Shaping a nanobody against a DUF3489 protein

Our target is a DUF3489 domain-containing protein from the Phyllobacteriaceae, possibly one domain of a longer chain. The site is a lysine-rich helical surface with hydrophobic patches and neighbouring loops.

Here is the target: MPTTPDTAPKASRSVGATPTKADLMLKKLKSAKGATIEAMMEATGWQAHSVRGFLSGTVKKKFGLSLTSEAGKDGIRRYRIGNGVAAEG

And here is the starting nanobody: EVQLVESGGGLVQAGGSLRLFCAASGFTVRNKPFAWLRQAPGKRREWVALILESGGAFYADSVKDRFTISRDNAKNTVSLQMNSLKPEDTAIYFCARPLGGLRFLWGQGTQVTVSS

Here is the predicted structure of the unmutated complex.
């Protein structure tokens, strides 16, 4: 009688018990001062390209949130979420 | 087949509370993001609350600490508890599920009117 072998051990992850990287990113972007790319990299452990991909793909395209940025007099760009929605396509 | 239907709107006195519900049909709410948005007369639609796949919740500054978004997987609903209501909260409230690529599944909306 053939037996069905185990294909792989199941990885059990607790979702919602700790903040996800998406949670950390949105928290930074909702702050009054906003966040630099470096601050978001430090908060998530992501490289810059992943942070930028999250801003364009998840914040703007998936959630439709208004994303703005300003370069301060120090030349450092900070990103923020406003209360408006992105244009619907 | 796939839809969102809002309910729970109505007339309430300033300082009062109201709970909105968003019932999902054709899919489960578990681990999916949802948003509440609102549009007041003569104003642009604005987001109010967002719940992420993780359950993390985020709010517009104007409603922070007064509104709570939650997901009830057993009832297959998303809700918005609104406390300390103000006349400026008067609006049509919409439930939405982001689908990606600037696409959303929308409900038809429910009117909330806060009298002074």
């Amino acid at each position: 009688m053939p037996t069905t072998p185990d294909t792989a051990p199941k990885a059990s992850r607790s979702v919602g018990a700790t903040p996800t990287k998406a949670d950390l990113m949105l928290k930074k972007l909702k702050s009054a001062k906003g966040a630099t790319i470096e601050a978001m990299m430090e908060a998530t452990g992501w490289q810059a390209h992943s942070v930028r991909g999250f801003l364009s793909g998840t914040v703007k395209k998936k959630f439709g949130l208004s994303l703005t940025s300003e370069a301060g007099k120090d030349g450092i760009r900070r990103y923020r979420i406003g209360n408006g929605v992105a244009a619907e396509g | 087949e796939v839809q969102l239907v809002e309910s729970g709107g109505g007339l309430v006195q300033a300082g009062g509370s109201l709970r909105l519900f968003c019932a999902a049909s054709g899919f489960t709410v578990r681990n999916k993001p949802f948003a509440w948005l609102r549009q007041a007369p003569g104003k642009r639609r604005e987001w109010v609350a967002l719940i992420l796949e993780s359950g993390g919740a985020f709010y517009a500054d104007s409603v922070k600490d007064r509104f709570t978004i939650s997901r009830d997987n057993a009832k297959n609903t998303v809700s918005l508890q609104m406390n300390s209501l103000k006349p400026e909260d008067t609006a049509i409230y919409f439930c939405a599920r982001p689908l990606g690529g600037l696409r959303f599944l929308w409900g038809q909306g429910t009117q909330v009117t806060v009298s002074s």

Numbering runs sequentially along each chain, without an antibody scheme. Every structure and binding effect here is computed, and nothing has been measured.

At the start, the nanobody's P33, L50, L52, P98 and F104 gather around target F63. CDR2 also lies along the helix bearing target D23, L26 and K27, while framework W47 meets target K30, L65 and N83. We compare each mutant with the template, the best design so far.

We begin with P33Y+G56A, which is expected to enhance affinity. In CDR1, proline only rested against target F63; tyrosine keeps that contact and adds a hydrogen bond to its backbone. Position 56 still just grazes target D23, and L50 moves from target F63 to L65. The new bond is a plausible cause, though the edits are not separated. Both enter the template.

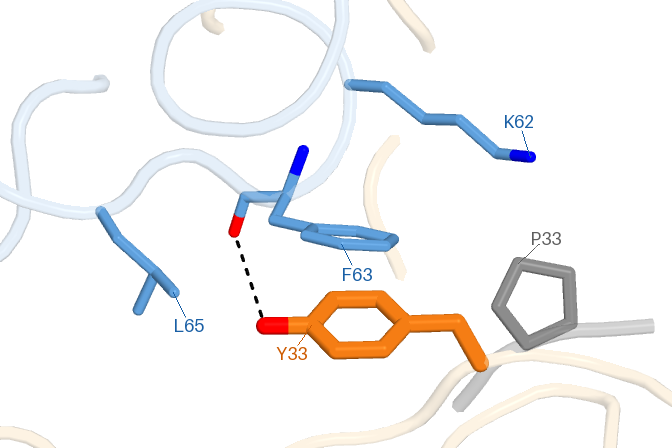
P33Y near target K62, F63 and L65, with the old side chain gray, the new one orange and target residues blue. Dashes in these pictures mark polar contacts in a single prediction; the text counts only contacts that most of the models share.

F58E+Y59F+G100R+G101A is predicted to bind far worse, and the model cannot place it reliably. F58 lay against target L26 and K27, and Y59 bonded to target K30 through its backbone, while the two CDR3 glycines made little contact. Glutamate may be a poor cover for leucine, but any of the edits could contribute.

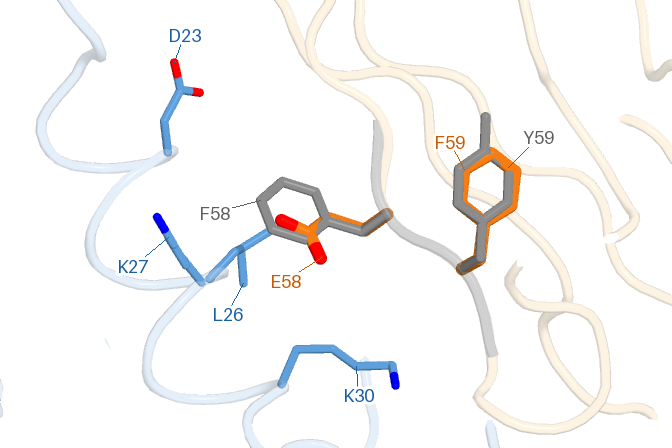
F58E and Y59F laid onto the template's pose, near target D23, L26, K27 and K30.

K32R+G101R+L102G+F104L is more likely to bind, by the model. Position 32 stays off the target, and position 101 only brushes target K61. G102 trades leucine's packing against K61 for a backbone hydrogen bond. L104 loosely skims several residues where phenylalanine pressed on target G64, and W106 gains contact with target E88. Smaller side chains may help CDR3 settle, and all four edits are carried forward.

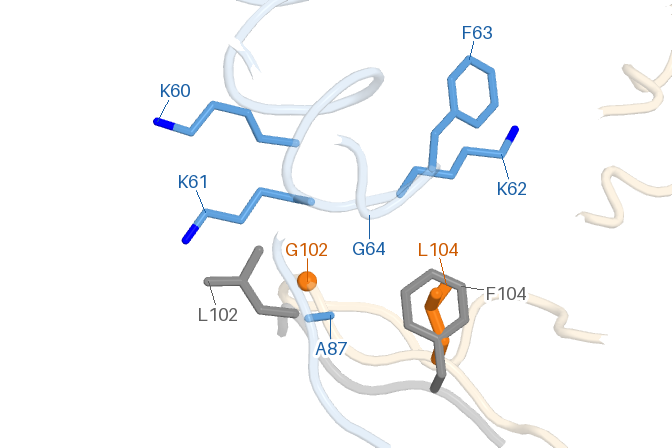
L102G and F104L near target K60 through G64 and A87.

Y33K+L50F+S54E+P98L is expected to reduce affinity sharply, with no dependable pose. It alters the residues meeting target F63, L65, D23 and K62 all at once. Glutamate at 54 would face the like-charged D23, where serine made a hydrogen bond, but that is only one suspect.

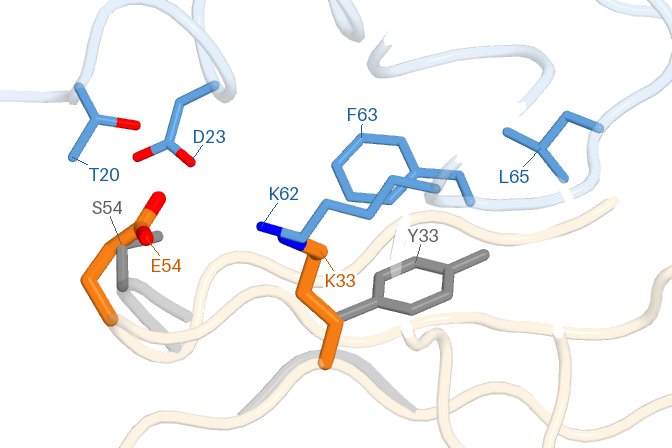
S54E and Y33K laid onto the template's pose, near target T20, D23, K62, F63 and L65.

On its own, F58P is predicted to diminish binding greatly, again leaving the placement uncertain. Proline cannot reproduce the broad ring that covered target L26 and K27, and its constrained backbone may also distort this stretch of CDR2.

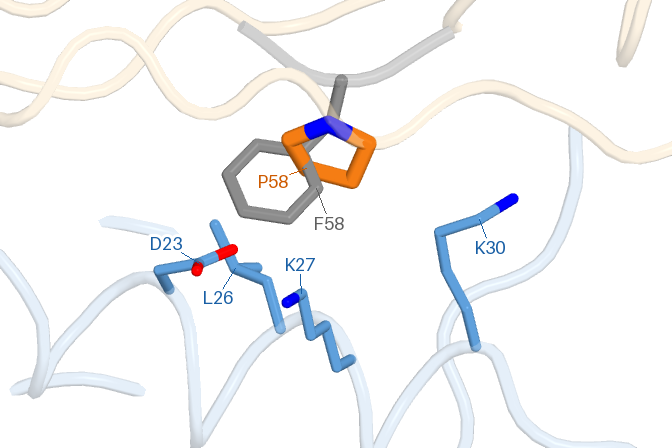
F58P near target D23, L26, K27 and K30.

With Y33P+A56S+R101G+L104M, the nanobody is far less likely to bind, by the model, and no trustworthy complex emerges. The other three positions touched the target only lightly, so losing the tyrosine's bond to target F63 is a reasonable, unproven explanation.

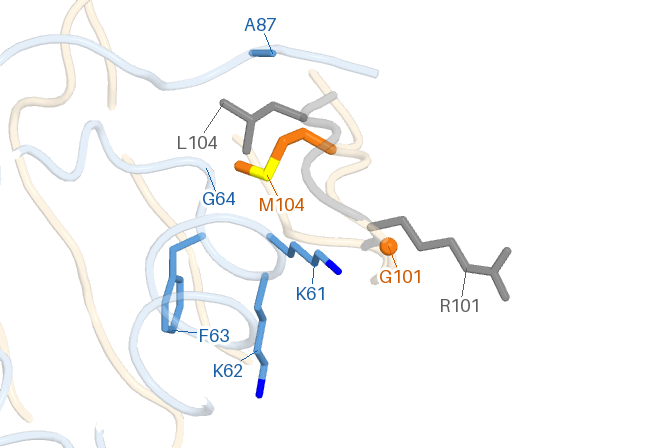
L104M and R101G near target K61 through G64 and A87.

G102A+L104T is predicted to bind worse. The pose shifts, and neither new residue holds a steady contact. The backbone bond to target K61 goes, as does the packing of P98 against target K62 and of W106 against target E88. Perhaps the loop needs glycine's flexibility, or perhaps threonine is too short and polar.

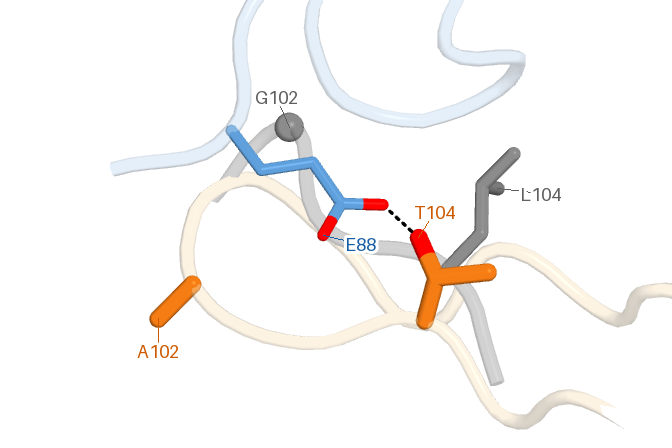
G102A and L104T near target E88, with the old binder laid onto the new pose.

R101G alone leaves predicted binding about the same. Arginine merely brushed target K61, and glycine forms a backbone hydrogen bond with it to no clear benefit. The long side chain seems dispensable, though the template keeps it.

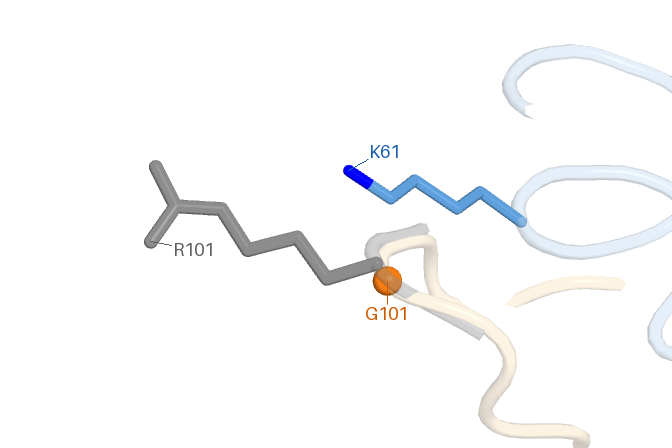
R101G beside target K61.

R30Y+L52T is expected to reduce affinity substantially. The nanobody's position 30 has no steady contact either way, but L52 nestled among target D23, L26 and F63. Threonine offers just a hydrogen bond to D23. That bond and new contacts with target V85 and E88 apparently cannot replace the hydrophobic filling, although R30Y may share responsibility.

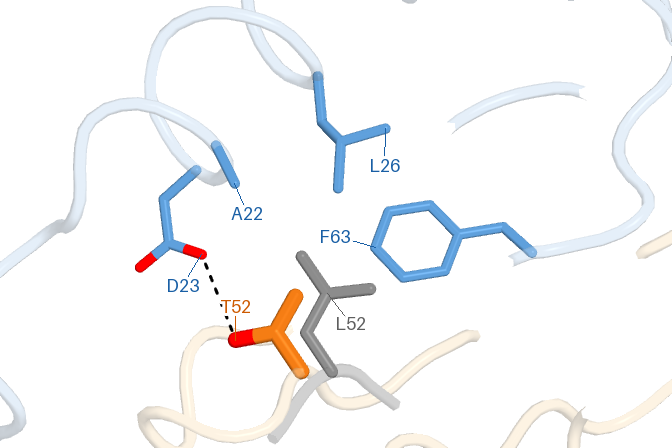
L52T near target A22, D23, L26 and F63.

For R30S, the expected affinity is essentially unchanged. Neither side chain engages the target steadily, which fits the result, and a new contact between framework L37 and target V85 makes no evident difference. The template retains arginine.

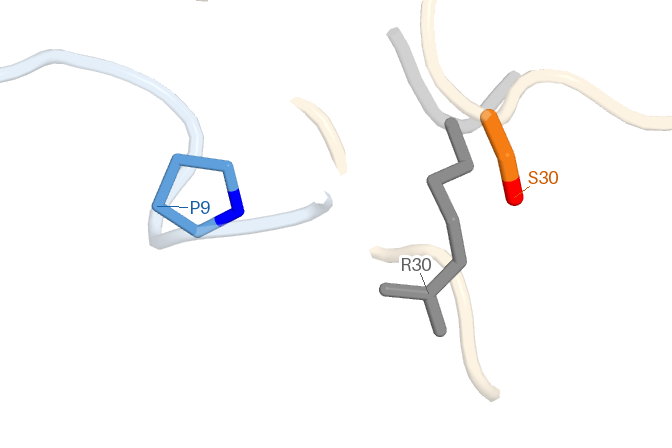
R30S with target P9.

R32K+Y33A+A56G+L104H is predicted to bind much worse. Positions 32 and 56 remain peripheral, but alanine hardly reaches target F63, which tyrosine both covered and bonded. H104 finds the backbone of target K62, yet the pose shifts and G102 loses its bond to target K61. A weakened hold around F63 may be part of the cause.

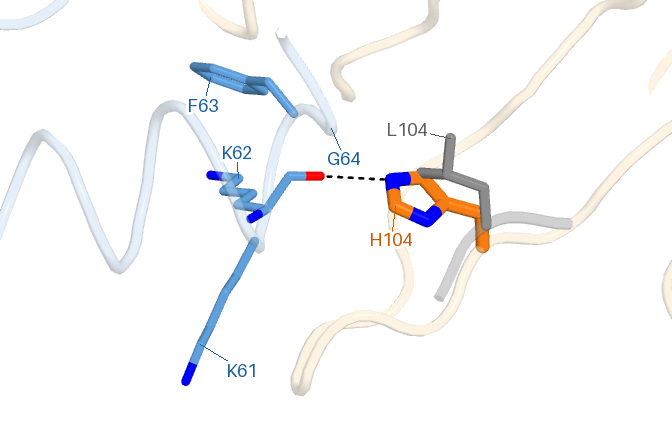
L104H near target K61 through G64, with the old binder laid onto the new pose.

By the model, R30E+Y33L+R101G+G102L is much less likely to bind, and its position on the target is unresolved. R101G was harmless alone, and position 30 made no steady contact. Suspicion therefore falls on leucine at 33, whose side chain cannot hydrogen bond to target F63, and on renewed bulk at 102 beside target K61.

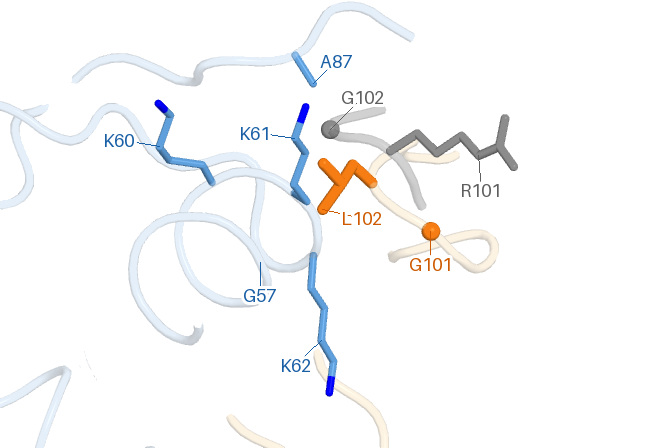
G102L and R101G laid onto the template's pose, near target G57, K60, K61, K62 and A87.

Y59D is predicted to boost binding. This CDR2 position keeps its backbone hydrogen bond to target K30, so the tyrosine ring appears unnecessary. Elsewhere, the nanobody's D61 gains a salt bridge with target R80, and L37 meets target V85. Added negative charge plausibly suits this basic patch, although D59 shows no salt bridge of its own. The edit joins the template.

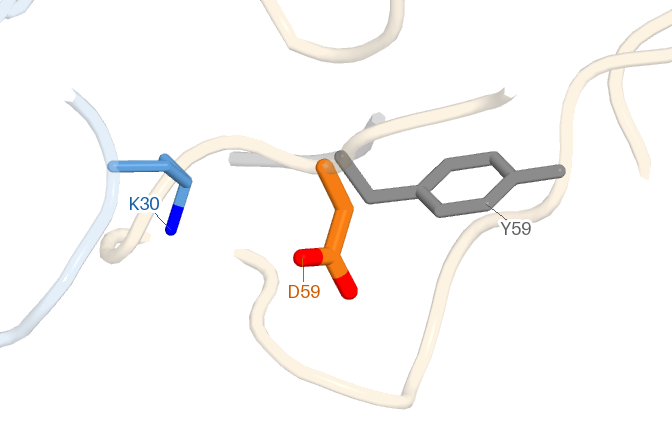
Y59D beside target K30.

Y33H+L52H+S54I+R103E is expected to reduce affinity heavily, and the model settles on no convincing arrangement. Histidine is shorter than the tyrosine that reached target F63 and more polar than the leucine beside target L26. Isoleucine cannot keep serine's bond to target D23, while R103 had only glancing contacts. We cannot apportion the loss.

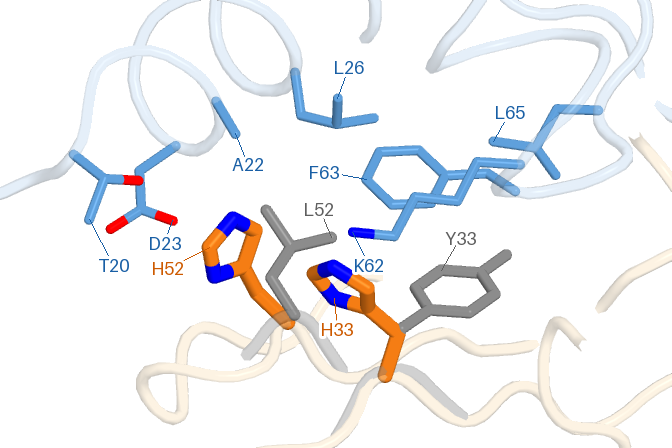
L52H and Y33H laid onto the template's pose, near target T20, A22, D23, L26, K62, F63 and L65.

S54Y+P98E is predicted to diminish binding greatly. Tyrosine gives up serine's hydrogen bond to target D23 and finds no steady partner. E98 lies against target K62 as proline did, without forming a salt bridge, and the D61 bridge to target R80 disappears. Position 54 may need to stay small, though losing proline could also unsettle CDR3.

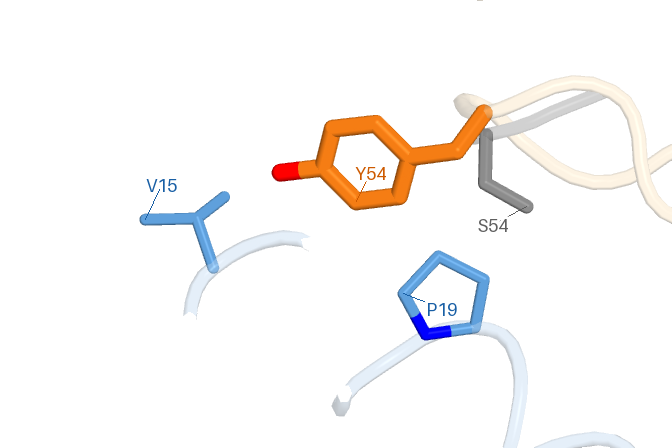
S54Y with target V15 and P19, the old binder laid onto the new pose.

L52K+S54D+R101I+G102T is far less likely to bind, by the model, which gives it no reliable placement. Lysine would bring charge into the hydrophobic patch at target L26 and F63, and aspartate would face target D23. Threonine also replaces the glycine whose backbone bonded to target K61 and E88. Each could hurt.

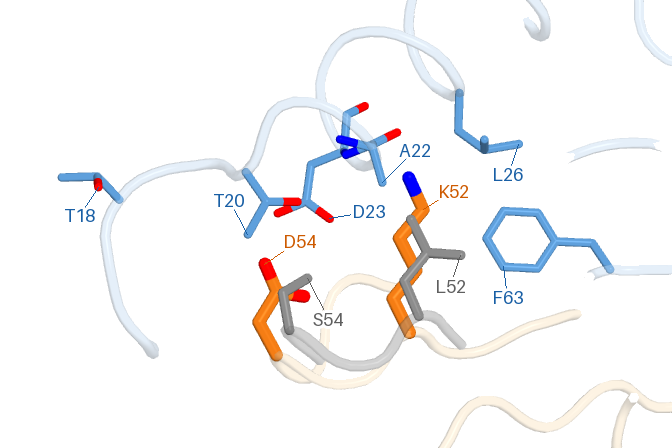
L52K and S54D laid onto the template's pose, near target T18, T20, A22, D23, L26 and F63.

F58Y is predicted to bind far worse. The added hydroxyl bonds to the backbone of target D23, and the ring still covers L26, but it no longer packs against K27, and A56 loses its packing with D23. Making the bond may pull the ring out of a better position.

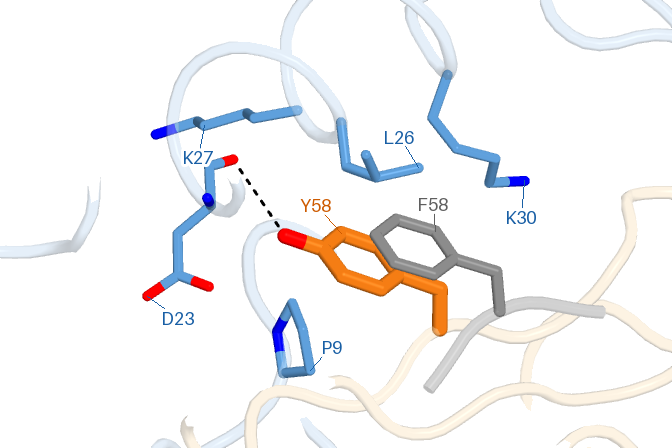
F58Y with target P9, D23, L26, K27 and K30.

Y33F is expected to reduce affinity. The ring still rests on target F63, but the hydrogen bond to its backbone is gone. Since only the hydroxyl is removed, this is good evidence that the bond contributes.

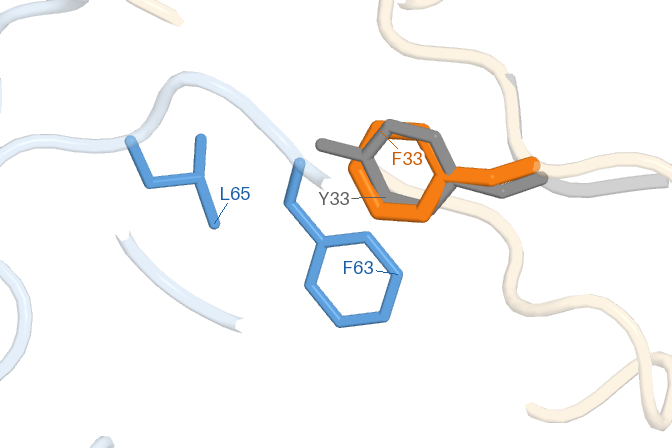
Y33F beside target F63 and L65.

The best design overall carries K32R+P33Y+G56A+Y59D+G101R+L102G+F104L. It is predicted to bind far better than the start, with moderate confidence in the modelled interface.

Its sequence is: EVQLVESGGGLVQAGGSLRLFCAASGFTVRNRYFAWLRQAPGKRREWVALILESGAAFDADSVKDRFTISRDNAKNTVSLQMNSLKPEDTAIYFCARPLGRGRLLWGQGTQVTVSS

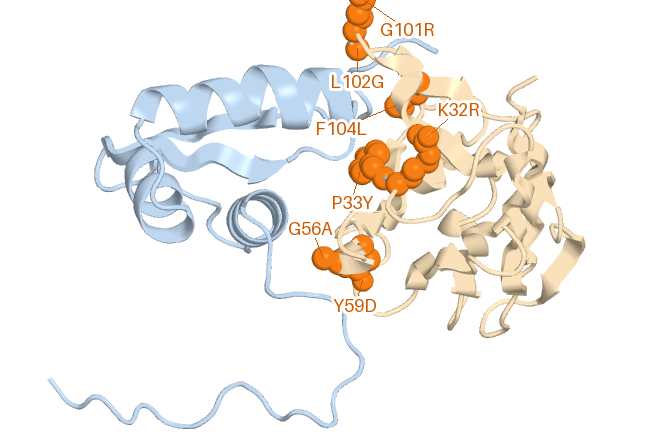
The final complex, with the target pale blue, the nanobody pale orange and side chains that differ from the start as orange spheres.

So what does this target want? The predictions favor tyrosine at the nanobody's position 33, with a ring for target F63 and a hydroxyl for its backbone. They favor phenylalanine at 58 over target L26 and K27, and aspartate at 59 near target K30. From combined edits, they more tentatively favor hydrophobic leucine at 52, small polar serine at 54 facing target D23, and glycine at 102 with leucine at 104, letting the CDR3 backbone approach target K61 and E88.

The nanobody's W47, E53 and D61 also carry the modelled interface, tryptophan through broad packing and the acids through salt bridges to target K62, K30 and R80, though none was varied. Positions 30 and 101 each tolerate a smaller residue. The predictions argue against proline or tyrosine at 58 and against removing the hydroxyl at 33. Less firmly, they discourage polar residues at 52 and bulk or negative charge at 54. Above all, they caution against giving up hydrophobic packing on the helix bearing target L26 merely to gain a hydrogen bond.